# Editing an antibody Fv against a CBS domain-containing protein

The target was a CBS domain-containing protein from Oxalobacteraceae, possibly represented by just one domain.

Target sequence: MNLATDACLAPIASLMQPLASSVTLDQTIQEVEALLAQRHVSAAPVRSTGGSLLGIITSGDLLRFHASGKDAAQVKVWEICHYRPLEVAPDVSIKEVAALMADRGIHHAVVAQDGKVEGIVSSLDFVRLVAKA

Starting Fv: VH: EVQLQESGPSLVKPSQTLSLTCSVTGDSSRDPDWSWIRKFPGNKLEYMGYIFYDGTTYYHPSLKSRISITRDTSKNQYYLQLNSVTTEDTATYYCASGAEMVWGAGTTVTVSS VL: DIVLTQSPATLSVTPGDSVSLSCRASQSVENLLHWYQQKSHESPRLLIKYASTLESGIPSRFSGSGSGTDFTLSINSVETEDFGMYFCQQNFDAPSTFGGGTKLEIK

Folding the sequences together gives this model.
């Protein structure tokens, strides 16, 4: 009954997907779709030329993009991604991160330490945590 | 499709401030970030920092105490200011578009007494 | 910082030779590794982005391969216009870093 309390005190780093799939500003939407599908992920962090985290691009962004009718081969990540994603430190509790994501109505957060991205957490990761109980 | 050109002094004395301008022409209205990079004698490249479309900046940690990157969007110009230079700041300085991954021609700055 | 180590430092070749240039990262950069050419008195020119994507306008004799930590730039049948410096860059993590370069020179 108290699974959410006990398990949710662990650091978010124990729940996150390790950084595996990043994109940059000048990649096309077509390339991003292929990457997300191939890696079975719903989001990727977006990096500047300088390597810093600028944004996040998600399956929801791609859905809205296709509703526009524009050509995925001609549109670049920087044109549609969400800038300034929620960033959390790896030692922040799962409970705290869940509360932040719920309060903001978002489905992804970037886990980062000292300016370096370590991973990404999705709403599904929390669902998987609950399912293990 | 964008053209970038650096300008500024070719000689700066130690302890002074180095100020450079990046002038951008062509279709640049949609590019979200603009960077400064330098190449030292001996071909070592260093990414110095960028300015983002909303005015936020990133600076290399080793430069953070003395670097400033600013812009004037009405002139389509981006500026580098590097305070308290030493001879170790002698380099060729480039500006670059992050979204197009295109570099300017570069301007060589010598820091010498 | 992620260190990029390029080898060899210098390659001396005859036009028509095929060559491979190495770039090794101190940790995984996935495919966020880009290759530039810089000829004397010119600005750097992007050749390959995301490890293997040929930039528009770059001759097909250039190709890139690798992921993670080990990357290769290949030039099939070097032409006289290919001599110059070659750099790799990662933007997987801040600060972005560059390799020390490989000089491709005529034998």
């Amino acid at each position: 009954m108290n699974l959410a309390t006990d398990a949710c005190l662990a650091p978010i780093a124990s729940l996150m997907q390790p950084l595996a799939s990043s994109v940059t500003l000048d990649q096309t939407i077509q390339e991003v779709e292929a990457l997300l599908a191939q890696r079975h992920v719903s989001a990727a962090p977006v990096r500047s030329t300088g390597g810093s985290l600028l944004g996040i691009i998600t399956s929801g962004d791609l859905l809205r993009f296709h509703a526009s009718g524009k050509d995925a081969a001609q549109v670049k990540v920087w044109e549609i991604c969400h800038y300034r994603p929620l960033e959390v430190a790896p030692d922040v509790s799962i409970k705290e991160v869940a509360a932040l994501m719920a309060d903001r109505g978002i489905h992804h957060a970037v886990v980062a330490q000292d300016g370096k991205v370590e991973g990404i957490v999705s709403s599904l990761d929390f669902v998987r945590l609950v399912a293990k109980a | 499709e964008v053209q970038l050109q650096e300008s500024g002094p070719s000689l700066v004395k130690p302890s002074q401030t180095l100020s450079l301008t990046c002038s951008v022409t062509g279709d640049s209205s949609r590019d979200p970030d603009w960077s400064w990079i330098r190449k030292f004698p001996g071909n070592k490249l260093e990414y110095m920092g960028y300015i983002f479309y909303d005015g936020t900046t990133y600076y290399h940690p080793s430069l953070k105490s003395r670097i400033s990157i600013t812009r004037d969007t009405s002139k389509n110009q981006y500026y580098l200011q590097l305070n308290s230079v030493t001879t170790e700041d002698t380099a060729t300085y480039y500006c670059a578009s992050g979204a197009e991954m295109v570099w300017g021609a570069g301007t060589t700055v010598t820091v010498s007494s | 910082d992620i260190v990029l180590t390029q080898s060899p430092a210098t390659l001396s070749v005859t036009p028509g030779d095929s060559v491979s240039l190495s770039c090794r990262a101190s940790q995984s950069v996935e495919n966020l590794l880009h290759w530039y050419q810089q000829k004397s008195h010119e600005s750097p020119r992007l050749l390959i982005k995301y490890a293997s994507t040929l930039e528009s306008g770059i001759p097909s004799r250039f190709s890139g391969s690798g992921s993670g930590t080990d990357f290769t730039l290949s030039i099939n049948s070097v032409e006289t216009e290919d001599f110059g410096m070659y750099f790799c860059q990662q933007n997987f993590d801040a600060p972005s870093t560059f390799g020390g370069g490989t000089k491709l020179e005529i034998k």

All structures here, and all gains, losses and ties, were estimated by computation rather than measured. Binder residues carry H: or L: for the heavy or light chain and are numbered sequentially along each. Residues without a prefix belong to the target.

The starting Fv held the target's S48–S52 loop between its two chains. CDR-H1 lay against W78 and E79, while CDR-H2 covered L54 and reached Y83 and R84. The light chain ran along the target from L19 to Q27, with CDR-L3 also meeting R47 and K116.

Each mutant was compared with the parent, meaning the best design up to that point.

## The D26 edge and the surroundings of T49

The framework edit L:K49F gave a far poorer predicted binder. The lysine had formed a salt bridge with D26, and with phenylalanine in its place the Fv could not be positioned reliably. An uncharged ring cannot pair with a carboxylate, so the missing positive charge was a likely cause.

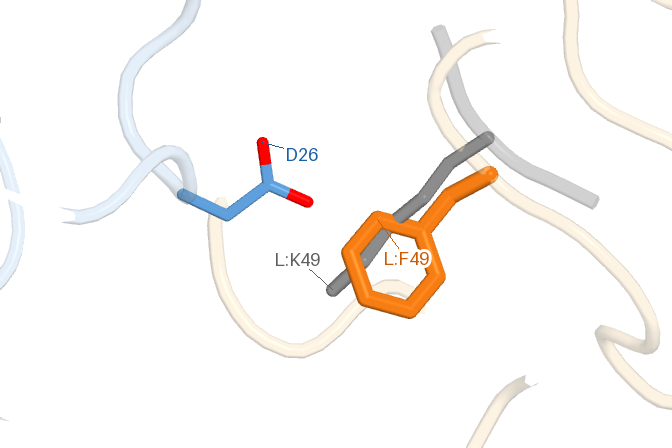
L:K49F beside target D26, with the old side chain in gray, the new one in orange and the target in blue. In every panel, a dashed line is a polar contact in that particular model; the text follows the consensus of the predictions, so the two can differ.

H:Y58F/L:E30Q/L:N91R was expected to be a much weaker binder. In the parent, H:Y58 in CDR-H2 had grazed S52, and L:E30 in CDR-L1 had hydrogen-bonded to the backbone of S21 and S22. L:N91 in CDR-L3 had bonded to the S48 backbone and rested against T49. The mutant had no dependable placement. A long arginine may have crowded the loop, but the three edits could not be judged separately.

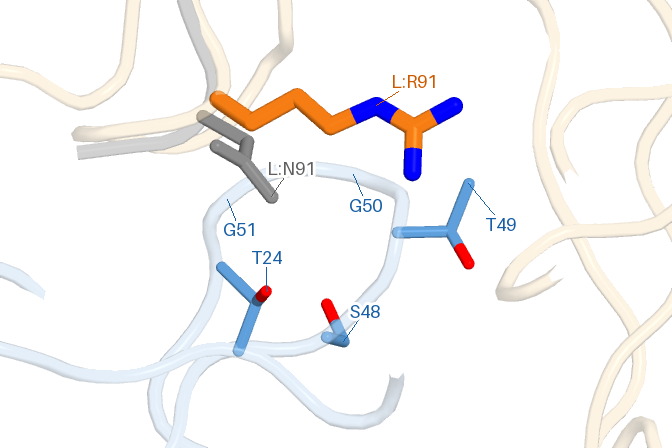
L:N91R with target T24 and the loop from S48 to G51.

By the score, H:Y53Q/H:D54Q/H:G98M was greatly inferior, and its position on the target was uncertain. The edits removed an aromatic ring from beside Y83, neutralized the partner of R84, and added bulk to a CDR-H3 glycine whose backbone had bonded to T49. Any of these could have contributed.

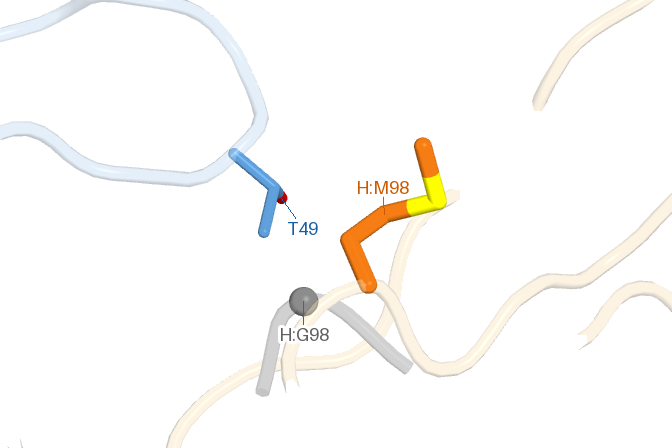
H:G98M next to target T49.

H:D33E, in CDR-H1, produced a better predicted binder and became the parent. The aspartate had only skimmed L25, S48, T49 and L54. Glutamate settled against L25 and S48 and hydrogen-bonded to both the backbone and side chain of T49, although H:R30 lost touch with W78. Since the charge was unchanged, the benefit probably came from reach: one extra methylene brought the carboxylate within bonding distance.

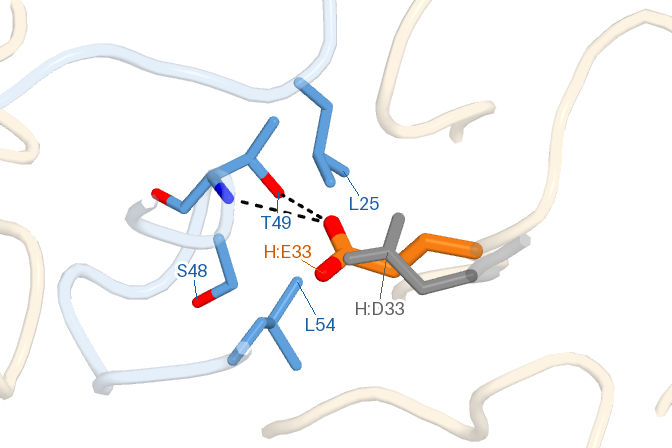
H:D33E among target L25, S48, T49 and L54.

## The heavy-chain loops and CDR-L3

With H:Y53P, the Fv was expected to be a weaker binder. Tyrosine had leaned on Y83, whereas proline made no consistent contact. H:R30 regained W78, but L:N91 and L:S96 lost their hydrogen bonds to the S48 and T49 backbone. Removing the aromatic ring and constraining CDR-H2 may have shifted the Fv enough to disturb these distant bonds.

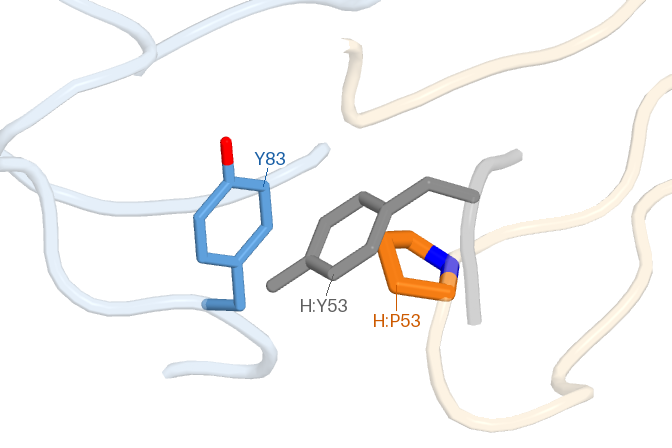
H:Y53P near target Y83.

H:E33Q/H:G98Q/L:D93N was a far poorer predicted binder, for which no trustworthy complex emerged. It neutralized both the glutamate bonded to T49 and the CDR-L3 aspartate paired with R47 and K116. It also enlarged the glycine lying close to L25 and T49. Both mutants that enlarged H:G98 fared badly, which hinted at limited room, though each carried other edits.

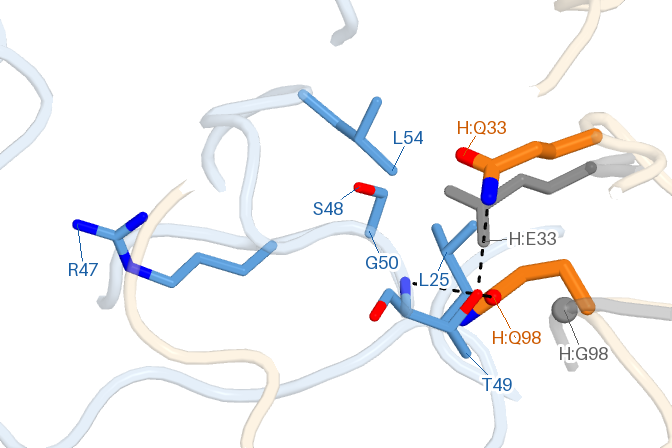
H:E33Q and H:G98Q with target L25, L54 and R47 through G50.

L:S96N, in CDR-L3, proved inferior by the score. Asparagine kept the serine's hydrogen bonds to the backbone of T49 and G50, as well as its fit against G50. The only contact lost was between H:Y50 and L54. That did not clearly explain the decline, although the larger side chain may have strained a tight space.

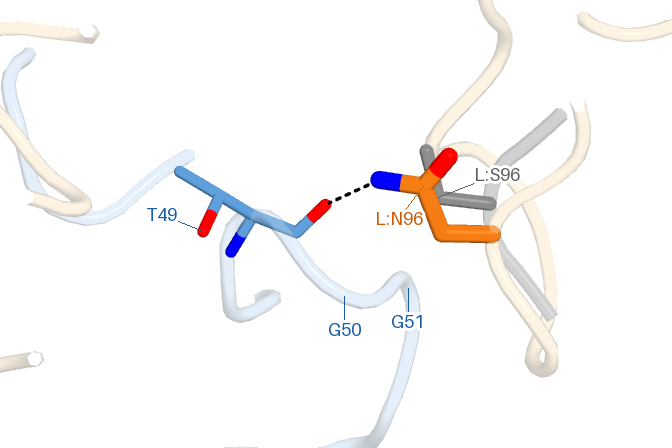
L:S96N beside target T49, G50 and G51.

## CDR-L2 and the T24–Q27 stretch

L:Y50R was expected to be a stronger binder, and it was carried forward with H:D33E. Like tyrosine, arginine hydrogen-bonded to T24 and lay along T24 and Q27, but it also formed a salt bridge with D26. Elsewhere, the H:R30–E79 salt bridge disappeared, as did the contacts of H:Y58 with S52 and L:L32 with T24. A long, positive side chain apparently suited this acidic edge well enough to outweigh those losses, consistent with the result at neighboring L:K49.

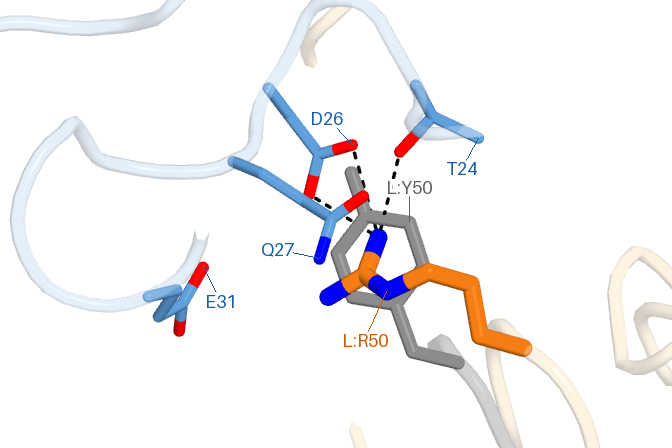
L:Y50R with target T24, D26, Q27 and E31.

## CDR-L3 and CDR-L1 around R47 and G50

L:S96R made the Fv a much poorer predicted binder. Serine had nestled against G50 and bonded to the loop's backbone, while the arginine mutant could not be placed with confidence. Such a large, charged side chain probably had no room so near the target's main chain.

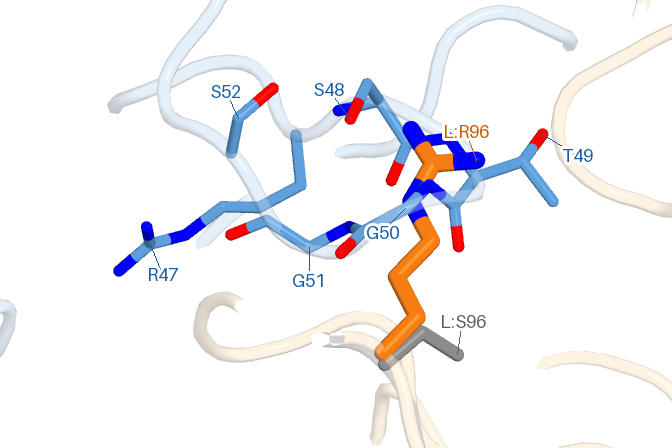
L:S96R laid onto the earlier design's pose, with target R47 through S52.

L:S96A scored about level with the parent, so serine stayed. Alanine gave up the hydrogen bond to the T49 backbone but kept both the main-chain bond and the close fit with G50. Together with the asparagine and arginine results, this suggested that small size mattered more here than the hydroxyl.

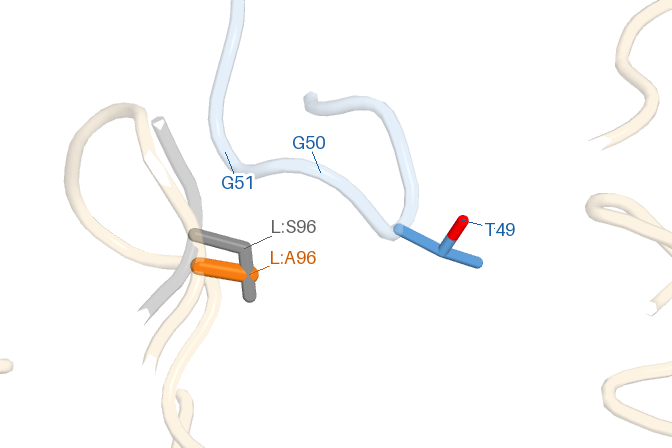
L:S96A beside target T49, G50 and G51.

L:F92M was an essentially equivalent predicted binder and was not kept. Before and after the edit, this CDR-L3 residue hydrogen-bonded to R47 through its backbone, an interaction that needs no aromatic ring.

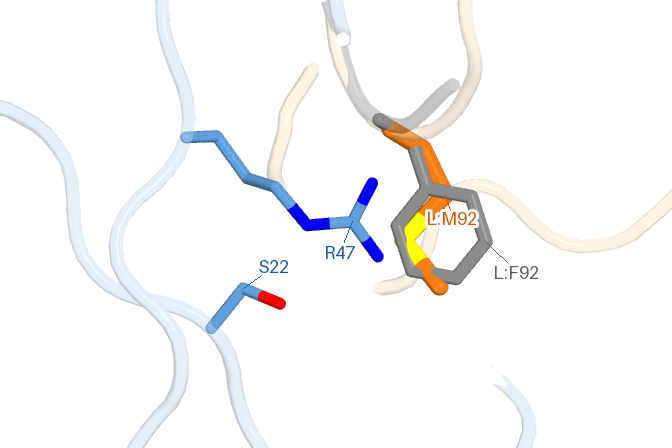
L:F92M near target S22 and R47.

The L:F92Y mutant was expected to be neither stronger nor weaker, and phenylalanine remained. The backbone bond to R47 persisted, and the added hydroxyl found no steady partner. The position seemed to tolerate several large, uncharged side chains.

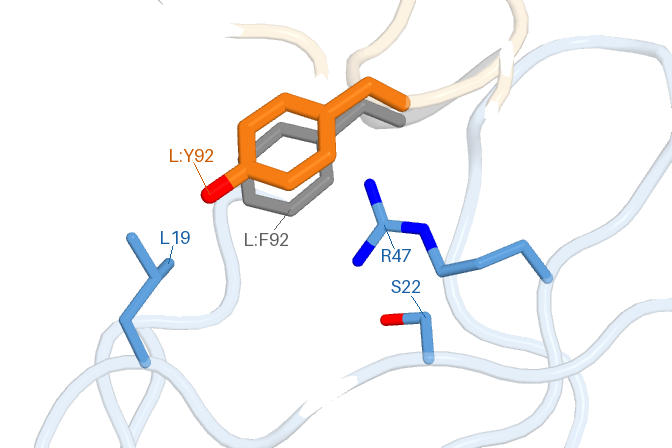
L:F92Y with target L19, S22 and R47.

For L:L32M, in CDR-L1, the score showed no real difference, and the parent was retained. Leucine had only brushed S22, T24 and R47, while methionine pressed against all three. Extra nonpolar contact with this polar surface may have been worth little, or been offset by the cost of immobilizing a flexible side chain.

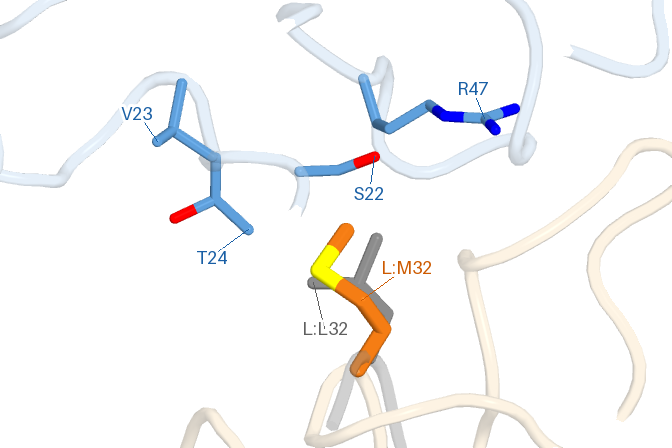
L:L32M against target S22, V23, T24 and R47.

## The rim near R39, W78 and K116

H:P32R/L:E30D/L:D93Q was superior by the score and became the parent. In CDR-H1, arginine took over the proline's contact with W78. L:D30 exchanged the glutamate's hydrogen bond to the S22 backbone for contact with S21 and a salt bridge with R39. L:Q93 replaced the aspartate's salt bridge to R47 with a hydrogen bond, stayed against K116 and gained a bond to the V117 backbone.

Elsewhere, H:E33 moved from L25 toward T49, H:Y58 regained S52, L:L32 met S22 and L:R50 no longer rested on T24. The new polar interactions were plausible sources of the gain, but no single edit could be credited.

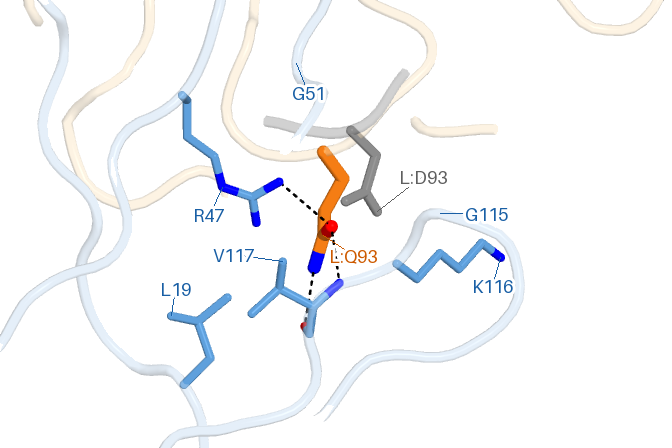
L:D93Q with target L19, R47, G51 and G115 through V117.

H:D54R/L:Q93Y/L:S96V was expected to be a far weaker binder. H:R54 lay against Y83, but the salt bridge with R84 was gone, leaving like charges in the same neighborhood. L:Y93 touched L19 and K116 without the glutamine's bonds to R47 and V117. L:V96 still met G50 but lost both hydrogen bonds to the loop.

H:S35 and H:Y47 also lost their bonds to T49, and H:R30 left W78. New contacts from H:E33, H:Y50 and L:N91 did not compensate. Trading specific polar interactions for bulk probably hurt, though each edit's share was unknown.

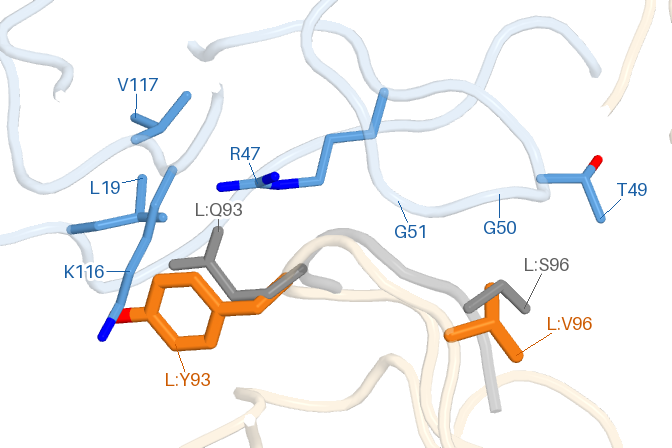
L:Q93Y and L:S96V with target L19, R47, T49 through G51, K116 and V117.

H:R32E came out markedly inferior by the score. Glutamate still touched W78, and the only contact lost was between L:F92 and S22, too little to explain so large a drop. Charge was a possible cause: neutral proline and positive arginine had both been accommodated, whereas a carboxylate might be repelled by the target's D26 and E79.

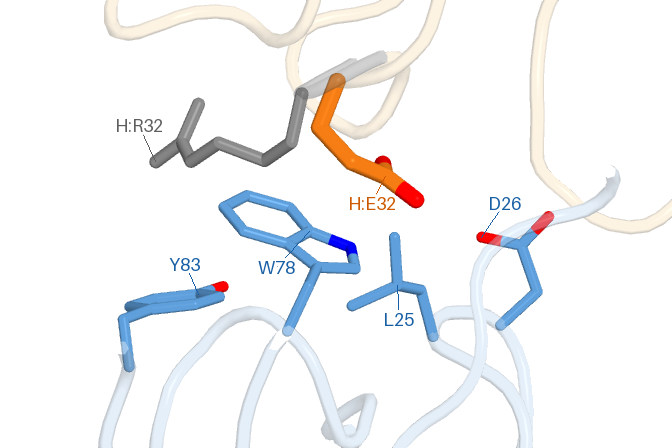
H:R32E with target L25, D26, W78 and Y83.

## The final complex

The best design was H:P32R/H:D33E/L:E30D/L:Y50R/L:D93Q, a far better predicted binder than the starting Fv. Its interface was modelled with confidence, with L:R50 pairing with both D26 and E31, and H:R30 again paired with E79.

Final Fv: VH: EVQLQESGPSLVKPSQTLSLTCSVTGDSSRDREWSWIRKFPGNKLEYMGYIFYDGTTYYHPSLKSRISITRDTSKNQYYLQLNSVTTEDTATYYCASGAEMVWGAGTTVTVSS VL: DIVLTQSPATLSVTPGDSVSLSCRASQSVDNLLHWYQQKSHESPRLLIKRASTLESGIPSRFSGSGSGTDFTLSINSVETEDFGMYFCQQNFQAPSTFGGGTKLEIK

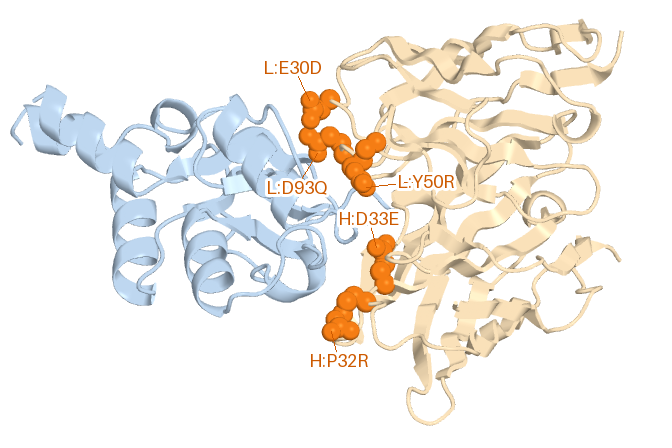
The whole final complex, with the target in pale blue, the binder in pale orange and the side chains that differ from the start as orange spheres.

## What the target wants from a binder

The predictions favored a close, hydrogen-bonded fit around the target's S48–S52 loop. Glutamate at H:33 reached T49, supported by H:S35, H:Y47, L:Q89 and L:N91. L:96 needed to be small, with serine and alanine serving about equally.

Around the loop, they favored positive side chains at L:49 and L:50 facing D26, and the aromatic H:Y53 against Y83. The best design also placed aspartates at H:54 and L:30 opposite R84 and R39, arginine at H:32 against W78, and glutamine at L:93 between R47 and V117. Those choices were tested only in combination, apart from the comparison of arginine with glutamate at H:32. The substitutions tried at L:32 and L:92 made little difference.

The predictions argued against losing the charge at L:49, enlarging L:96, placing proline at H:53 or putting an acid at H:32. Bulk at H:98 or L:91 and charge reversal at H:54 were also suspect, though never tested alone.